# Changing a nanobody against a bacterial Arm DNA-binding domain-containing protein

Target, a bacterial Arm DNA-binding domain-containing protein: MPKRTVPLTDIQVRNIKPQQKEIKLFDGGGLFLLVTPAGGKLWRLKYRFDGKDKKLSFGAYPEISLLAARQKRDEARA

Starting nanobody, numbered sequentially rather than by an antibody scheme: QVQLVESGGGLVQAGDSLRLSCAASGRTSDIYTMAWFRQAPGKEREFVAAISWSSGTTYYADSVRGRFTISKDNAKNTVNLRMNSLKSEDTAIYYCAANALRYESDDIPEDLFEYWGQGTQVTVSS

A model of the two together, with the target as the first chain:
């Protein structure tokens, strides 16, 4: 059975360190943080449209906070 | 809350195969990902492999890709690591880890994992 995504915390977002490979951390509702090897932390929204997977970019942490990214996700899903 | 118990470690010769198991108990509905890490003497603990509990998607460190296979048994709440073509550099304490966070990566930092087993020793002799 698929398990619901547990929301991220501000501490997790702030503290996650870049690795040699990119990391996607999921907050739920299609929102994820992309952590690049170069150290970027980019907010993305994954959603389906017309049977295809699509992604929106909401900007970078910390300029865009976790709370702000969630607001953008909720507005986009509405 | 969640307890993890590893088994299957031991002493083997280079080229041999070995199978590790990790049994999860307690509030296992909180688990999204299970993973194996390892720590050789004098080295930092490193990521080995992970599996998403719901999707079955697997992730591997480059040093083990093609030789190790991670799999799960949902009915038994266990994760297995089949290790083929073992080398002396695979000698380490192998740790099972689990967390509730959903992530996708072939290089996952240990700091994301909340639950840890006590480890099982794998020793590969020539």
């Amino acid at each position: 059975m698929p398990k619901r995504t547990v929301p991220l915390t501000d501490i997790q977002v702030r503290n996650i360190k870049p690795q040699q490979k990119e990391i996607k951390l999921f907050d739920g509702g299609g929102l994820f943080l992309l952590v690049t090897p170069a150290g970027g932390k980019l907010w993305r929204l994954k959603y389906r449209f017309d049977g295809k997977d699509k992604k929106l970019s909401f900007g970078a942490y910390p300029e865009i906070s976790l709370l702000a990214a969630r607001q953008k996700r909720d507005e986009a899903r509405a | 809350q969640v307890q993890l118990v590893e088994s299957g470690g031991g002493l083997v010769q280079a080229g041999d195969s070995l199978r590790l198991s990790c049994a999860a108990s307690g509030r296992t509905s909180d688990i999204y990902t299970m993973a194996w890490f390892r720590q050789a003497p004098g080295k930092e603990r490193e990521f080995v492999a992970a599996i998403s509990w719901s999707s079955g998607t697997t992730y591997y460190a480059d040093s083990v890709r093609g030789r190790f296979t991670i799999s799960k048994d949902n009915a038994k709440n266990t994760v297995n690591l089949r290790m083929n073509s073992l080398k002396s550099e695979d000698t380490a304490i192998y740790y099972c880890a689990a967390n509730a966070l959903r992530y996708e990566s072939d290089d996952i930092p240990e700091d994301l994992f909340e639950y840890w087993g006590q480890g099982t020793q794998v020793t590969v002799s020539s």

All structures and shifts in binding described here are computed predictions, not laboratory measurements.

## Candidate 1

The binder's CDR3 loop changes S to W at position 105 and D to Y at position 107. S105 hydrogen-bonds to the backbone of target E22 and touches I23, while D107 lies against target Q19 and K21 and bonds to Q20's backbone.

The candidate ranks far lower than the start. It has no reliable placement on the target, perhaps because two large rings cannot replace small hydrogen-bonding groups.

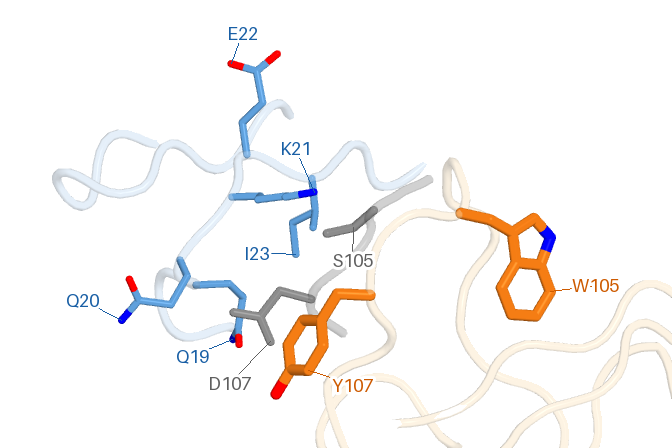
S105W and D107Y near target Q19 through I23, with old side chains gray, new ones orange and target residues blue. Each close-up shows one of several predicted models, with close polar atoms joined by dashes; the discussion ignores those that don't recur across predictions.

## Candidate 2

The starting binder changes D to T at position 30, in CDR1, and Y to R at position 103, in CDR3. D30 has no lasting contact, and Y103 rests against target L25.

The modelled interaction gets much weaker, and no dependable pose emerges. Charged arginine may be a poor neighbor for leucine, though neither change is tested alone.

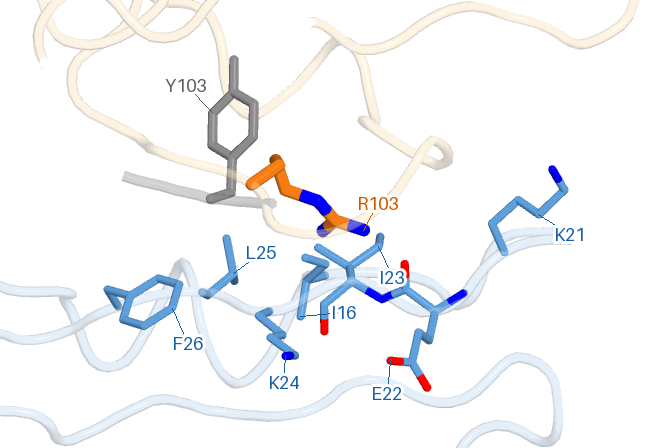
Y103R overlaid on the earlier pose, near target I23, K24, L25 and F26.

## Candidate 3

Next come D to Y at position 30, which lacks a steady partner, and S to I at position 105, which meets target E22 and I23.

This ranks far below the start, with its placement uncertain. Isoleucine lacks serine's hydrogen-bonding hydroxyl, which may contribute.

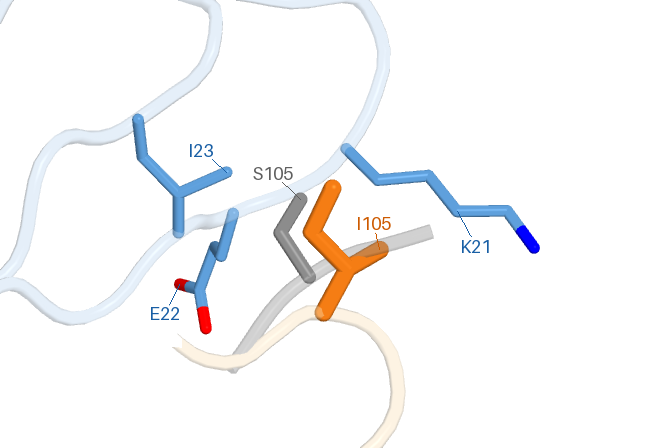
S105I beside target K21, E22 and I23.

## Candidate 4

CDR3 changes L to I at position 101 and D to S at position 107. L101 touches target Q12, and D107 meets target Q19 through K21.

The modelled interaction gets much stronger, making this the best design so far. I101 reaches target L8 as well as Q12, while S107 only grazes Q19. Binder D30 now touches target V6 and forms a salt bridge with R4. Framework D62 and R65 leave target K21, and binder Y103 loosens from L25. The binder seems to settle differently, through either change or both.

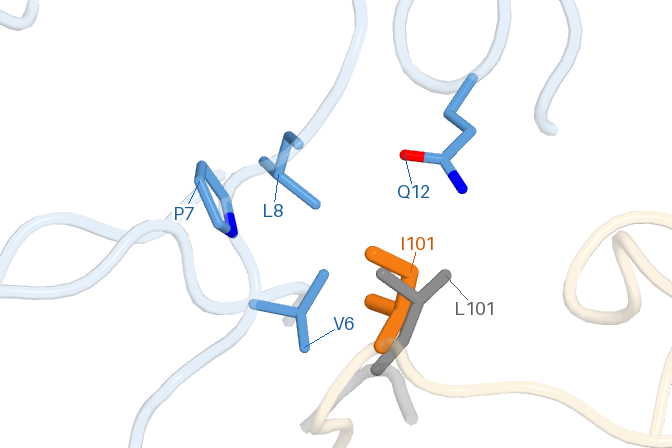
L101I among target V6, P7, L8 and Q12.

## Candidate 5

Candidate 4 receives E to W at position 104 and S to N at position 107, both in CDR3. E104 holds target K24 through a backbone hydrogen bond and a salt bridge, and touches F26. S107 brushes target Q19.

The result ranks far lower and cannot be placed with confidence. Tryptophan's bulk may disturb the backbone pairing.

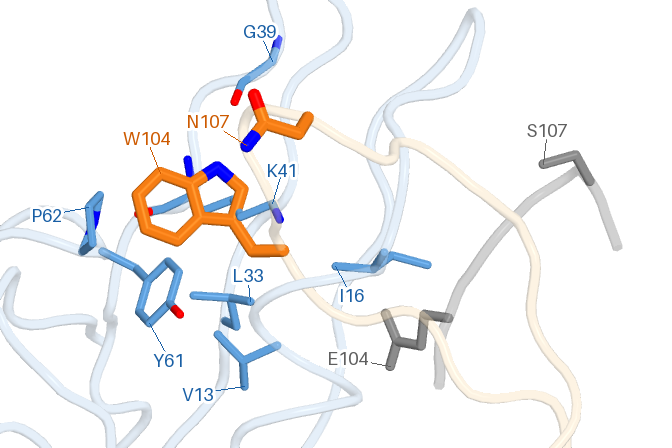
E104W and S107N overlaid on the earlier pose, with target V13, I16, L33 and Y61.

## Candidate 6

CDR3 changes Y to N at position 103 and D to S at position 106. Y103 lightly touches target K24 through F26, and D106 forms a salt bridge with target K21.

Against candidate 4, the modelled interaction gets far weaker, leaving no trustworthy pose. Losing the ring, the charge or both could be responsible.

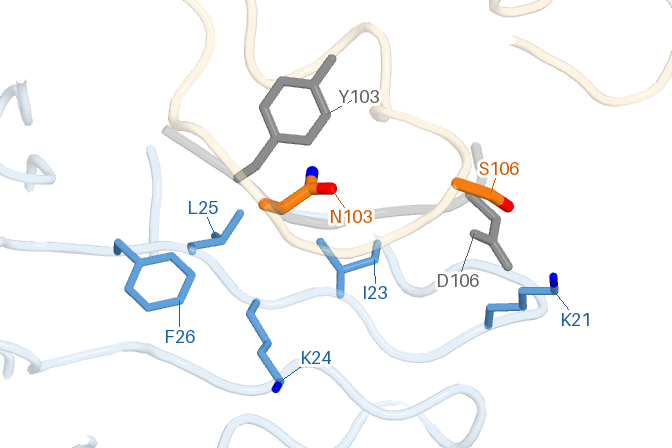
Y103N and D106S near target K21 and I23 through F26.

## Candidate 7

The CDR3 changes are A to T at position 100 and D to Q at position 111. A100 sits against target V6. D111 touches target I16 and holds K17 by a salt bridge and a hydrogen bond to its backbone.

This ranks higher and becomes the best design so far. T100 only skims V6. Q111 gives up the salt bridge but keeps the hydrogen bond and lies against both I16 and K17, suggesting that charge is dispensable here.

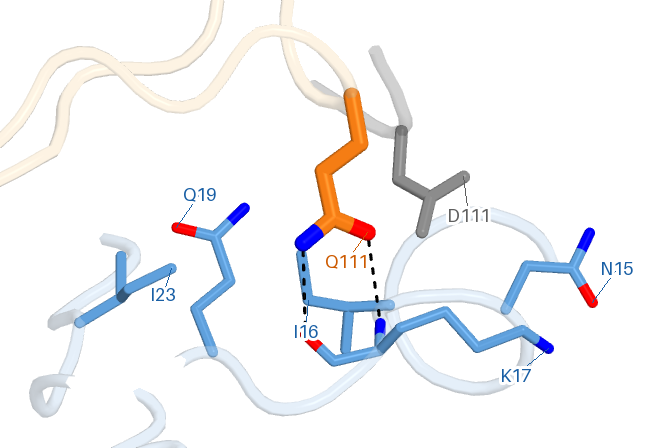
D111Q beside target N15, I16 and K17.

## Candidate 8

CDR2 changes S to R at position 52 and S to R at position 54. Neither serine regularly meets the target.

The ranking is essentially level, so candidate 7 stays. R54 just reaches target K3 and R52 finds no partner, so both probably lie too far out to matter.

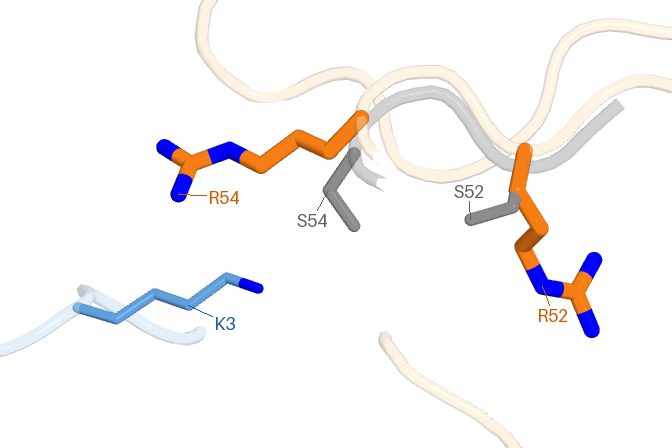
S52R and S54R with target K3.

## Candidate 9

The binder changes S to N at position 29, in CDR1, and L to F at position 112, in CDR3. S29 grazes target K3, and L112 nestles against target I16 and L25.

The modelled interaction stays about the same, and neither change is kept. N29 loses touch with the target, while F112 meets I16 and I23. This nonpolar patch apparently accepts either hydrophobic side chain.

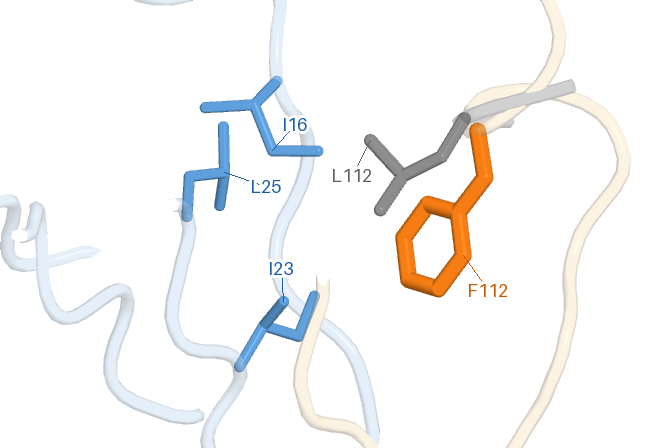
L112F among target I16, I23 and L25.

## Candidate 10

Here the changes are D to I at position 30 and L to Y at position 112. D30 rests against target V6, and L112 against target I16 and L25.

The candidate ranks far lower than candidate 7. I30 makes only glancing contact with target R4 and V6. Y112 meets I16 and I23, as phenylalanine does, so the cost may come from its added hydroxyl or from losing D30's charge near R4.

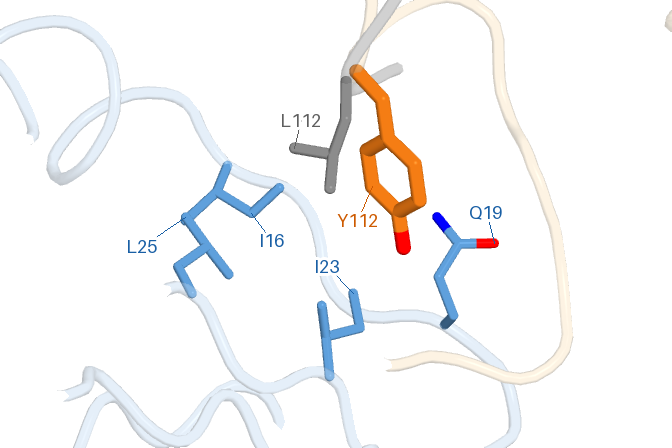
L112Y near target I16, Q19, I23 and L25.

## Candidate 11

CDR3 changes E to D at position 104 and S to H at position 105. E104 engages target K24 and F26, and S105 touches target I23.

The modelled interaction gets weaker. The shorter D104 keeps the backbone bond to K24 but not the salt bridge. H105 touches target Q19 and I23, while binder L112 leaves target I16. Lost reach or added bulk may unsettle the loop.

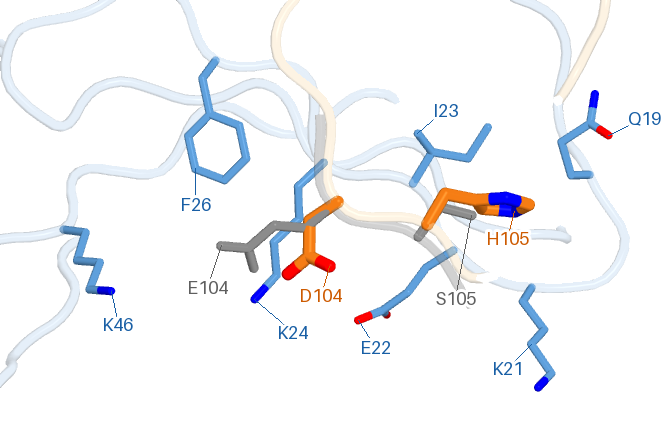
E104D and S105H near target Q19, I23, K24 and F26.

## Candidate 12

The binder changes E to Y at position 104 and D to E at position 106. The old residues form salt bridges with target K24 and K21, respectively.

It ranks lower than candidate 7. E106 preserves its bridge, but Y104 retains only the backbone bond, making the tyrosine the likelier cause.

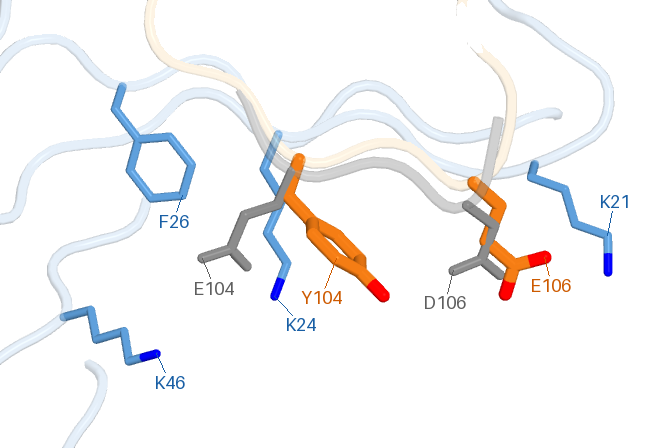
E104Y and D106E near target K21, K24 and F26.

## Candidate 13

CDR3 changes I to L at position 101 and R to V at position 102. I101 touches target Q12 and L25, and R102 lies against target F26, their backbones hydrogen-bonded.

A much weaker modelled interaction follows. V102 keeps both F26 contacts and adds target P2 and T5. However, L101 scarcely reaches target L8 and Q12, and binder L112 loses I16 and L25. Looser hydrophobic packing may outweigh the gains.

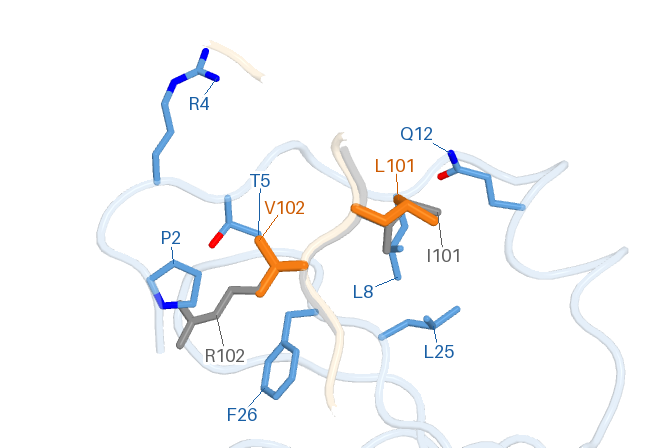
I101L and R102V near target P2, T5, L8, Q12 and F26.

## Candidate 14

Candidate 7 receives S to G at position 29 and Y to W at position 103. S29 brushes target K3, and Y103 skims target I23 through F26.

This ranks higher and is now the best design so far. G29 has no steady partner, and W103 keeps the same light contacts. Binder S105 regains its bond to target E22's backbone, while the salt bridges to target K21 and K24 disappear. These contacts do not clearly explain the gain.

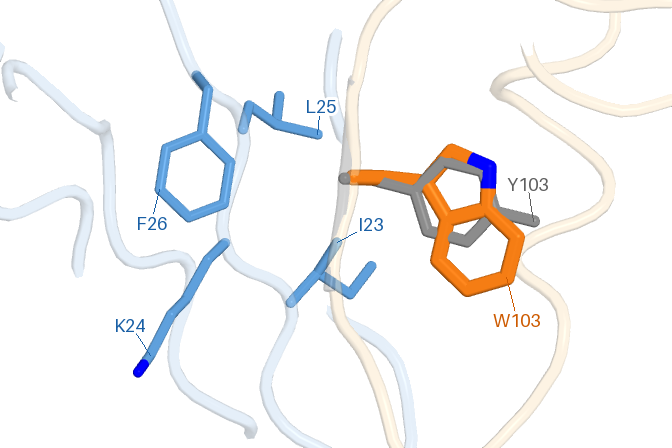
Y103W alongside target I23 through F26.

## Candidate 15

CDR1 changes G to Y at position 29 and I to T at position 31. Neither old residue consistently touches the target.

Compared with candidate 14, it ranks far lower. Both new residues make backbone hydrogen bonds to target K3, but binder L112 loses target I16 and L25. Engaging K3 may tilt the binder off that patch.

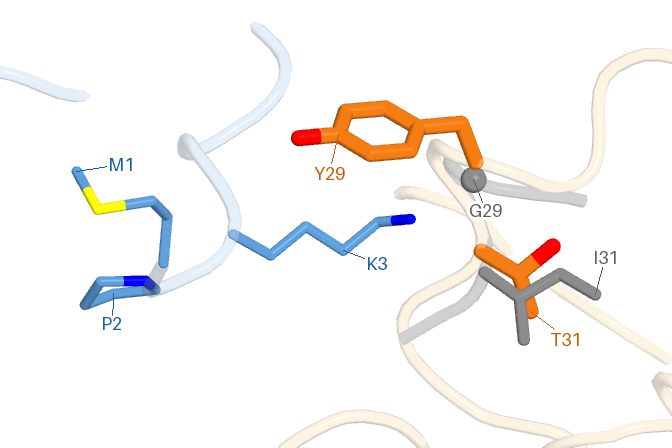
G29Y and I31T near target M1, P2 and K3.

## Candidate 16

CDR1 changes G to R at position 29 and D to L at position 30. G29 has no partner, while D30 touches target V6 and forms a salt bridge with R4.

The modelled interaction gets weaker. R29 finds no stable contact, and L30 keeps V6 but cannot pair with R4. Binder L112 again leaves its patch, and either loss could matter.

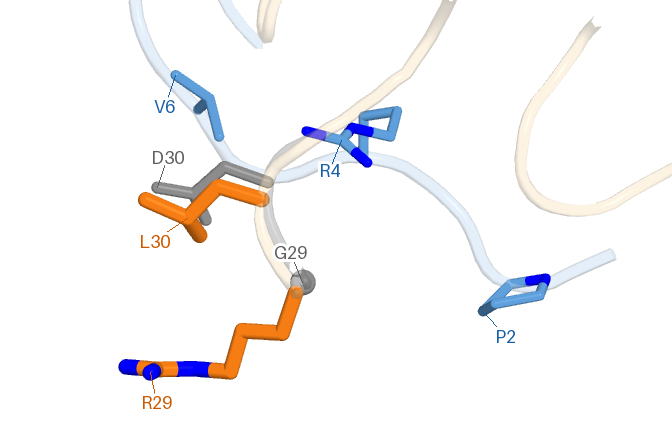
G29R and D30L near target P2, R4 and V6.

## What this target wants

Candidate 14 is the best overall, ranking far higher than the start with S29G, A100T, L101I, Y103W, D107S and D111Q.

Its sequence: QVQLVESGGGLVQAGDSLRLSCAASGRTGDIYTMAWFRQAPGKEREFVAAISWSSGTTYYADSVRGRFTISKDNAKNTVNLRMNSLKSEDTAIYYCAANTIRWESDSIPEQLFEYWGQGTQVTVSS

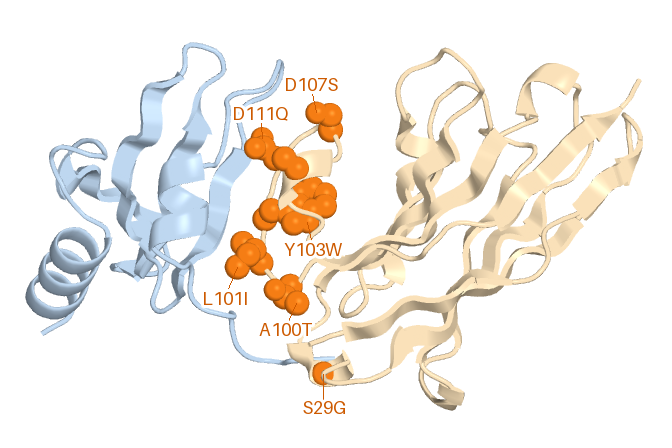
The final complex, target pale blue and binder pale orange, with side chains that differ from the start as orange spheres.

The predictions favor an interface carried by CDR3, with binder R102 and E104 pairing backbone to backbone with target F26 and K24. Hydrophobic side chains flank this pairing: isoleucine at 101 against target L8, Q12 and L25, and leucine or phenylalanine at 112 against target I16.

They also favor an aromatic residue at binder position 103, small serines at 105 and 107, aspartate at 106 beside target K21, and glutamine at 111 bonding to target K17's backbone. In CDR1, aspartate at 30 complements target R4.

Avoid replacing D30 or E104, enlarging S105, removing the ring at 103, or gaining peripheral contacts at the expense of L112's packing. Because the changes come in pairs, each single-position preference remains an inference.